Changes to a minibinder against a Burkholderia DUF2591 protein

The target is a DUF2591 domain-containing protein from Burkholderia.

Target sequence: MPPMRTDDLDSRELDYWTARALARDDLPIAFVALEPALVVTFSNGTAARMDARFAPSSRWADATDVLDRLIDVRSARDAHGTLSCVATFDADGTACAAREGHGSGPNLRTALLRAFVRARFGDEVEAMPGEPHVVRHGKLTRHEQGEPIPPHGPRDAEPEPNTIGSLPRQ

Starting minibinder sequence: MKKIELPSSKEYFEEFEEIFEELLEDVDDNGEVNLYVNLYDDDGEDPEEVEIEISSGGRNKAKLLKLMALIEKFVELGLDVEIYLD

Every structure and effect reported here came from a computed model of the complex, and none was measured.

1. Following Gly31Glu, the complex showed essentially unchanged predicted binding. This binder loop position made no steady contact with the target as either glycine or glutamate, so the added charge had no evident partner. The starting design remained the running best.

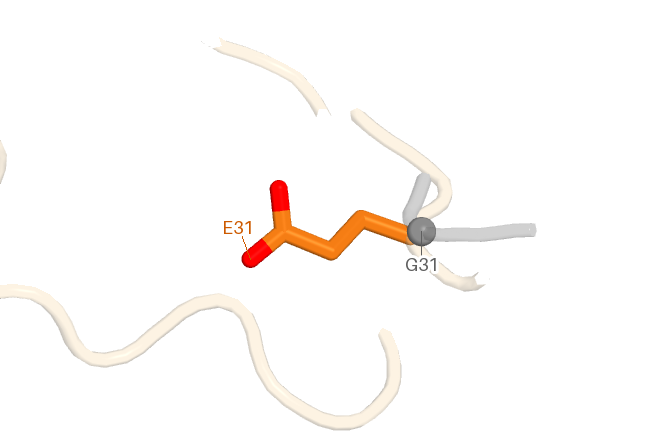
Gly31Glu, with no target residue near enough to draw; in the close-ups, old side chains are gray, new ones orange and target residues blue. In every panel, a dashed line is a polar contact in that particular model; the text goes by what most predictions agree on, which may be fewer bonds.

2. With Glu72Trp in place, the binder was predicted to hold the target far more loosely. Glu72, in the binder's second helix, had rested against target Trp60, hydrogen-bonded to it and formed a salt bridge with target Arg109. The variant could not be placed on the target with confidence. Lost charge and added bulk were both plausible causes, and the change was dropped.

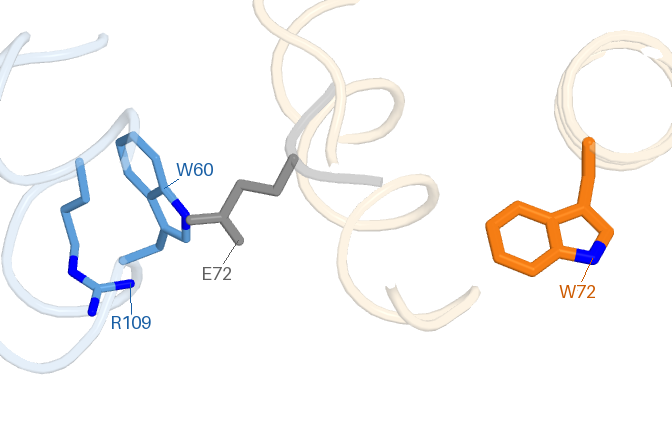
Glu72Trp laid onto the earlier design's pose, with target Trp60 and Arg109.

3. Glu72Ile was expected to weaken the complex greatly, and again no reliable binding arrangement emerged. Isoleucine is much smaller than tryptophan, so bulk alone was an unlikely explanation for both results. Neither replacement has a carboxylate to engage target Trp60 and Arg109, which suggested that the polar end of the glutamate mattered. Glu72 stayed.

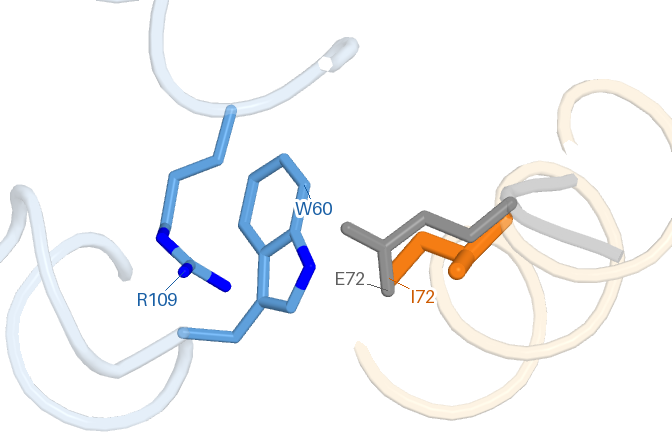
Glu72Ile, with target Trp60 and Arg109.

4. After Leu64Ile, modelled binding was about the same. In the binder's second helix, both side chains lay against target Leu67. Moving the branch point apparently mattered little to this hydrophobic contact, and the running best kept its leucine.

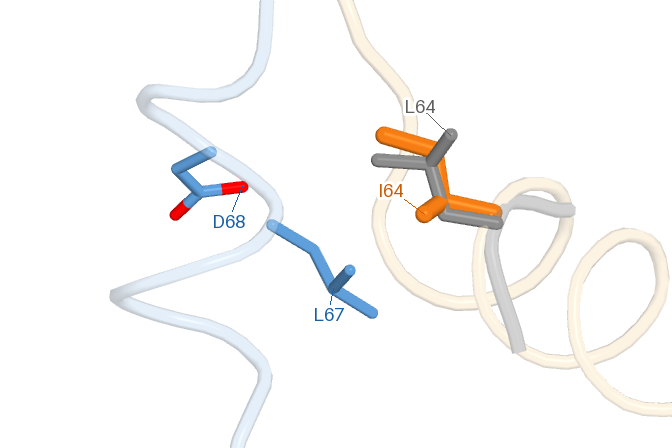
Leu64Ile, with target Leu67 and Asp68.

5. Once Asp80Ile was introduced, the binder was predicted to bind more tightly. Asp80, on the binder's fourth strand, had touched target Ala76, while isoleucine reached both Ala76 and Arg74. A branched hydrocarbon probably suited the alanine methyl and the arginine's aliphatic stem better than a carboxylate did.

The second helix shifted its contacts too. Binder Val75 gained contact with target Ser75, and binder Glu72 left target Trp60 and Arg109 to lie against target Leu108 and hydrogen-bond to its backbone. The benefit may therefore have extended beyond position 80. This variant became the running best.

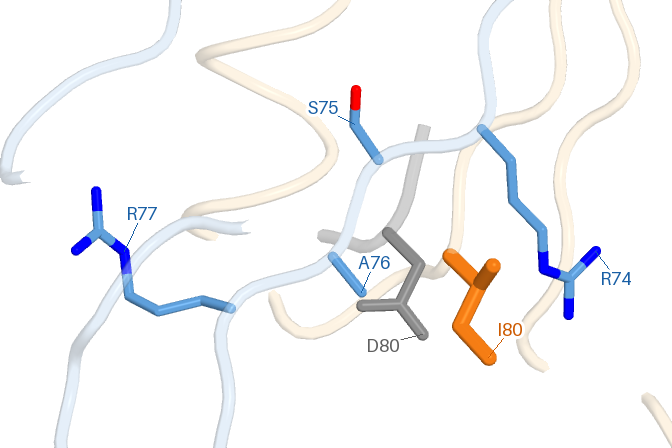
Asp80Ile, with target Arg74, Ser75, Ala76 and Arg77.

6. Gly31Glu + Glu76Asp + Glu82Ser was expected to strengthen the complex. Binder position 31 still had no steady target contact. At the binder's helical position 76, the shorter aspartate preserved a salt bridge with target Arg77. On the fourth strand, Glu82 had lain against target Arg74 and formed a salt bridge with it, whereas serine made a hydrogen bond to it.

Gly31Glu had been neutral alone, which pointed toward the two shortened side chains, but neither was tested separately. All three changes were carried forward.

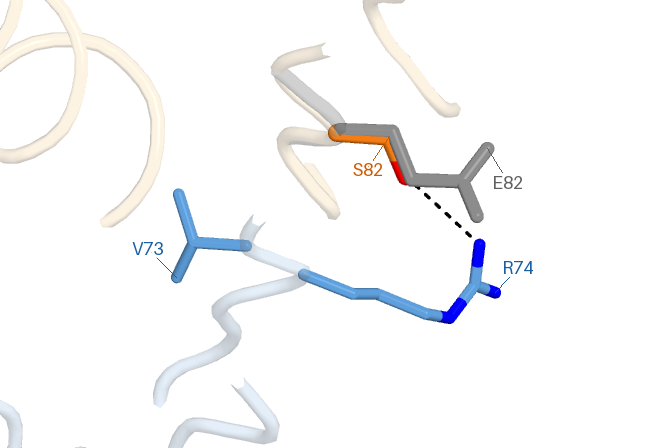
Glu82Ser, with target Val73 and Arg74.

7. Following Val81Gln, predicted binding was severely impaired. Binder Val81 had formed a backbone hydrogen bond with target Ser75, part of the pairing between the binder's fourth strand and the target's strand. The variant had no dependable placement. Glutamine can make the same backbone bond, so the likelier problem was swapping a compact, strand-favoring hydrophobe for a long polar side chain. Valine was retained.

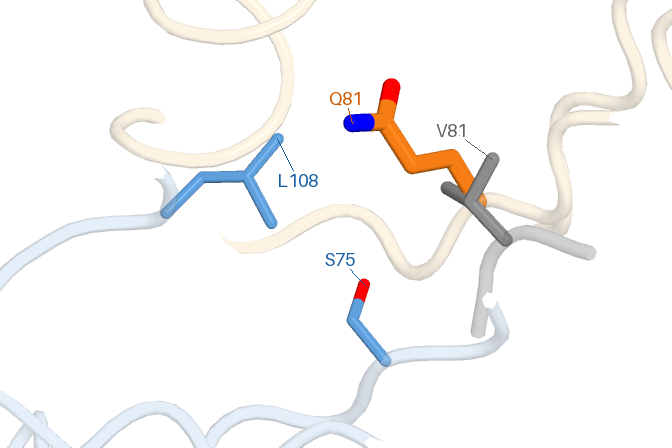
Val81Gln, with target Ser75 and Leu108.

8. With Arg59Gln + Val81Ile + Ile83Pro, the binder was modelled as binding far more loosely, with no trustworthy position on the target. Binder Arg59 had hydrogen-bonded from a loop to the backbone of target Asp68 and Leu70. Binder Val81 and Ile83 had paired through their backbones with target Ser75 and Val73, and Ile83 had also leaned on the Val73 side chain.

Proline lacks a backbone NH and tends to disrupt strands, making it the leading suspect, though the trial did not isolate it. The set was discarded.

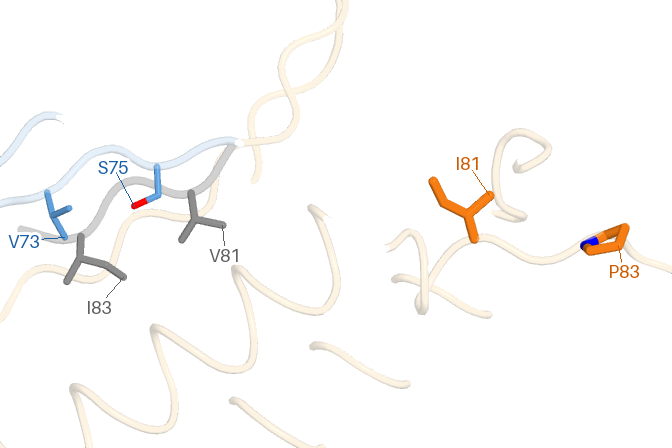
Ile83Pro and Val81Ile laid onto the earlier design's pose, with target Val73 and Ser75.

9. Met68Phe was expected to weaken the complex. From the binder's second helix, methionine had nestled against target Trp60, Leu67 and Leu108. Phenylalanine kept these neighbors and also reached target Leu70 and Leu112, so the wider contact did not account for the decline. Perhaps the rigid ring fitted this hydrophobic pocket less comfortably than flexible methionine, which was kept.

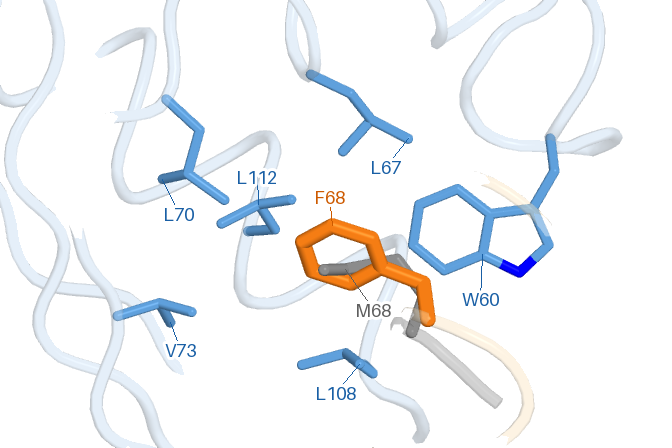
Met68Phe, with target Trp60, Leu67, Leu70, Val73, Leu108 and Leu112.

10. After Arg59Phe, computed binding was roughly unchanged. The binder's arginine had donated hydrogen bonds to the backbone of target Asp68 and Leu70, while phenylalanine made no steady contact at all. Those bonds were apparently dispensable, which also made their loss an unlikely explanation for trial 8. The running best kept Arg59.

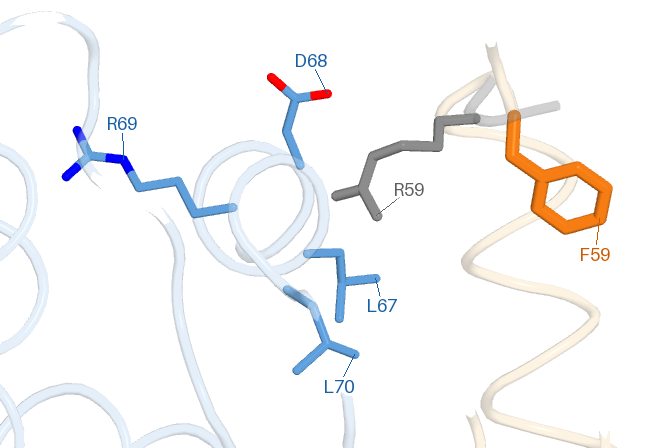
Arg59Phe, with target Leu67, Asp68, Arg69 and Leu70.

11. Carrying Glu49Gly + Lys61Gln + Leu64Ile, the binder was predicted to bind about as before. Glycine on the binder's third strand gave up a salt bridge with target Arg74. Gln61, in the second helix, still touched target Thr64 but lost the lysine's salt bridges with target Asp65 and Asp68, along with its packing against Asp68. Binder Ile64 stayed against target Leu67, while binder Leu65 lost contact with target Thr64.

The salt bridges may have contributed little, as is common for charge pairs exposed to water. These changes were not adopted.

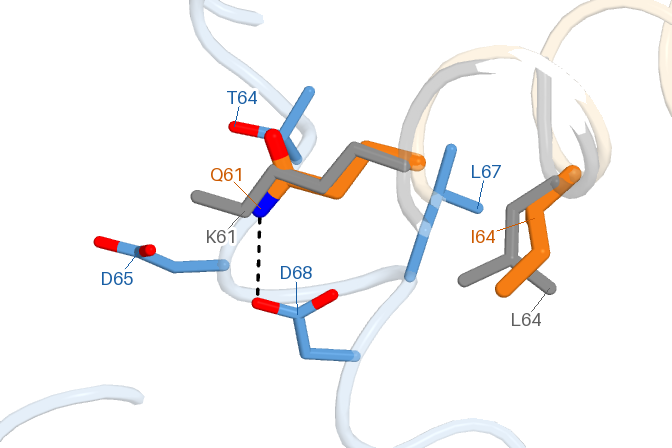
Lys61Gln and Leu64Ile, with target Thr64, Asp65, Leu67 and Asp68.

12. Tyr84Val was expected to leave the complex about as stable. Tyrosine on the binder's fourth strand had rested on target Asp72, whereas valine only grazed target Ile71 and Asp72. The ring seemed unnecessary, and valine's preference for strands may have helped it substitute. Tyr84 stayed.

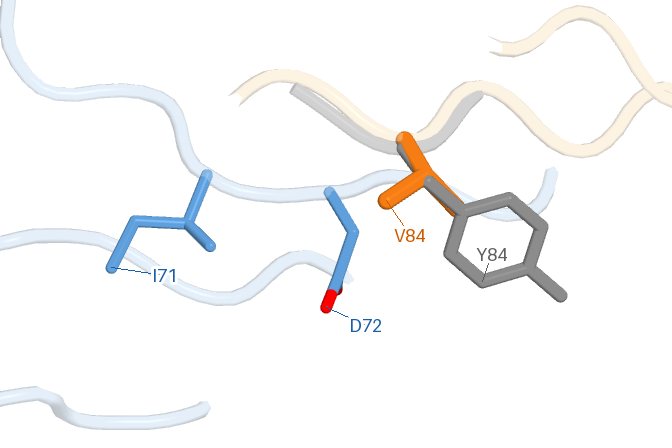
Tyr84Val, with target Ile71 and Asp72.

13. Following Leu64Met, the complex showed much the same predicted binding. Methionine kept the contact with target Leu67, and nearby binder Lys61 lost its salt bridge with target Asp65 at no evident cost. Together with trial 4, this suggested that position 64 accepted differently shaped hydrophobes of similar size. The running best was unchanged.

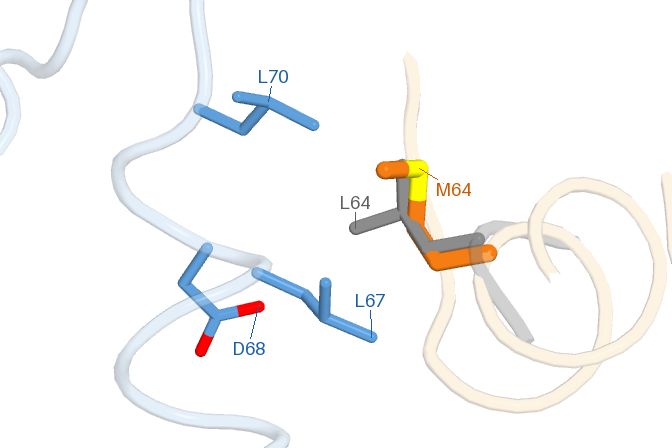
Leu64Met, with target Leu67, Asp68 and Leu70.

14. With Glu49Asp, the binder was modelled as holding the target about as well as before. The shorter acid on the binder's third strand still formed the salt bridge with target Arg74, so the interface chemistry hardly differed. Glu49 was retained.

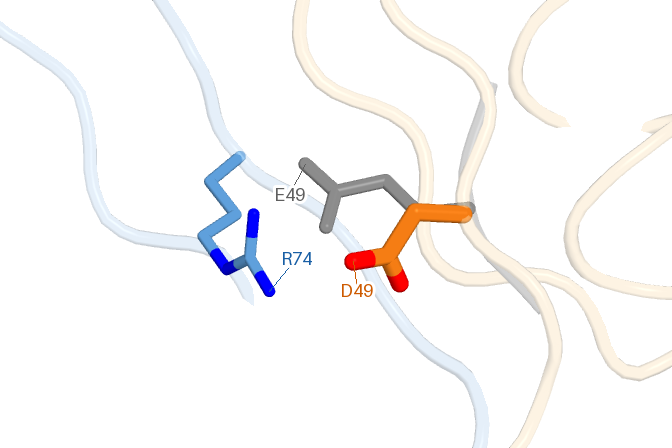
Glu49Asp, with target Arg74.

15. Asp29Pro was expected to strengthen the complex. Neither residue at this binder loop position made steady contact with the target. Elsewhere, binder Glu51 gained a salt bridge with target Arg74, and binder Ile83 lost its side-chain contact with target Val73 while keeping the backbone bond. Proline may have stiffened the loop and subtly repositioned the binder's strands, but the contacts gave no direct explanation. This variant became the running best.

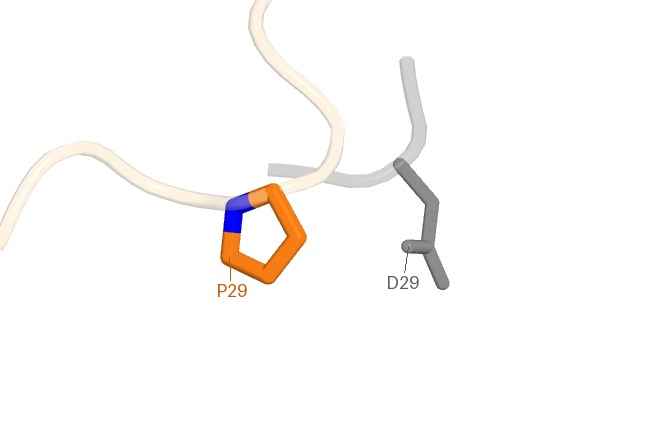
Asp29Pro, with the old binder laid onto the new pose and no target residue near enough to draw.

16. After Arg59Lys + Leu64Met + Lys66Phe, predicted binding fell sharply. Binder Lys59 preserved the hydrogen bonds to the backbone of target Leu67, Asp68 and Leu70, though not the arginine's packing against Asp68. Binder Met64 still met target Leu67, and position 66 in the second helix had no steady target contact before or after.

Elsewhere, binder Glu51 lost its salt bridge with target Arg74. Binder Glu72 gained one with target Arg77, and binder Ile83 and Leu85 settled against target Val73 and Ile71, respectively. These shifts did not readily explain so large a drop. Earlier tolerance at positions 59 and 64 cast suspicion on Lys66Phe, without proving it responsible. None of the changes was kept.

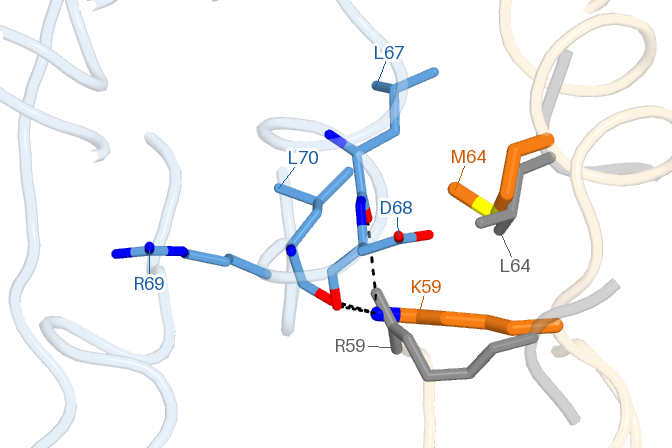
Arg59Lys and Leu64Met, with target Leu67, Asp68, Arg69 and Leu70.

17. With Ala62Leu + Lys63Leu + Lys66Phe, the binder was predicted to bind far more loosely. None of these second-helix positions made steady target contact in either design. Binder Ile80 gained contact with target Ala76, and the bridge from binder Glu51 to target Arg74 disappeared again.

Replacing an alanine and two lysines with large hydrophobes may have disturbed the binder's own packing or surface charge. Lys66Phe was shared with trial 16 but never tested alone. The running best stood.

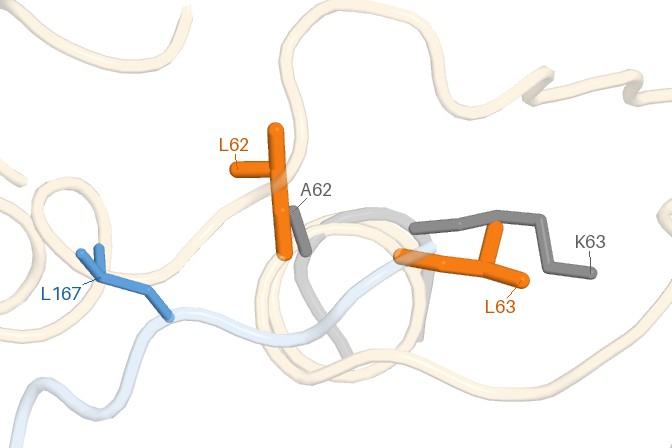
Ala62Leu and Lys63Leu, with target Leu167.

18. Ile83Leu was expected to weaken the complex. On the binder's fourth strand, leucine kept the backbone bond with target Val73 and added side-chain contact with it. Binder Glu72 gained a salt bridge with target Arg77 and binder Ile80 touched target Ala76, while binder Glu51 again lost its bridge to target Arg74. Leucine favors strands less than beta-branched isoleucine does, which may have outweighed the added contacts. Ile83 was retained.

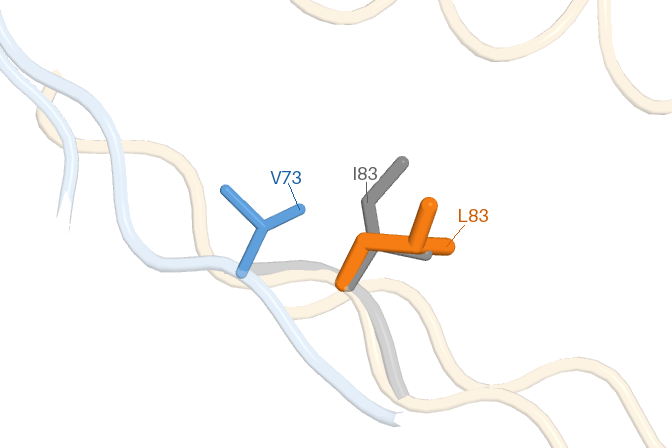
Ile83Leu, with target Val73.

The best design overall came from trial 15 and carried Asp29Pro + Gly31Glu + Glu76Asp + Asp80Ile + Glu82Ser. Its predicted binding was far better than the starting design's, and its interface was modelled with confidence.

Final minibinder sequence: MKKIELPSSKEYFEEFEEIFEELLEDVDPNEEVNLYVNLYDDDGEDPEEVEIEISSGGRNKAKLLKLMALIEKFVDLGLIVSIYLD

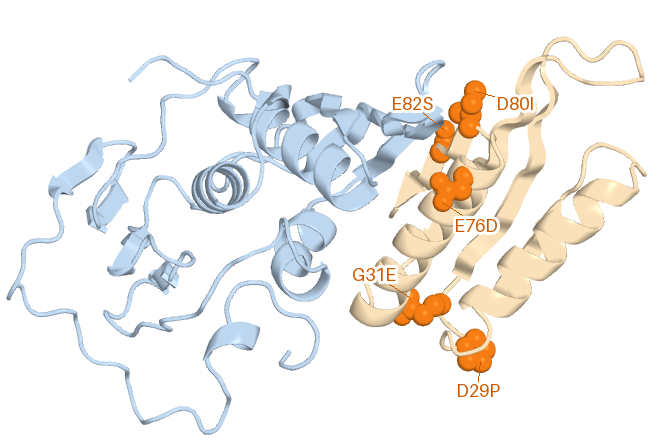
The whole final complex, with the target pale blue, the binder pale orange and side chains that differ from the start as orange spheres.

For this target, the predictions favored a binder that combined strand pairing with a helix laid over a hydrophobic patch. Binder Val81, Ile83 and Leu85 paired through their backbones with target Ser75, Val73 and Ile71. Beta-branched hydrophobes were preferred at 81 and 83, and a hydrophobe beat aspartate at 80, beside target Arg74.

In the helix, binder Leu64, Leu65, Met68 and Ile71 together covered target Trp60, Thr64, Leu67 and Leu108, while binder Val75 lay against target Ser75, Ala76, Arg77 and Leu83. The models preferred flexible methionine at 68 and accepted several medium-sized hydrophobes at 64. They also favored glutamate at 72, which ended up bonded to the backbone of target Leu108, although alternatives were tried only in the starting design.

Around the target's arginines, the favored design placed Asp76 at Arg77, and Ser82 and Glu51 at Arg74. The Glu51 bridge came and went with the later gains and losses but was never tested directly. Proline at binder loop position 29 helped without steady target contact, while the side-chain contacts of binder positions 49, 59, 61 and 84 appeared dispensable.

The predictions argued against hydrophobes at binder position 72, phenylalanine at 68, glutamine at 81 and leucine at 83. With less certainty, since these came in combinations, they also disfavored proline in the pairing strand and large hydrophobes at 62, 63 and 66.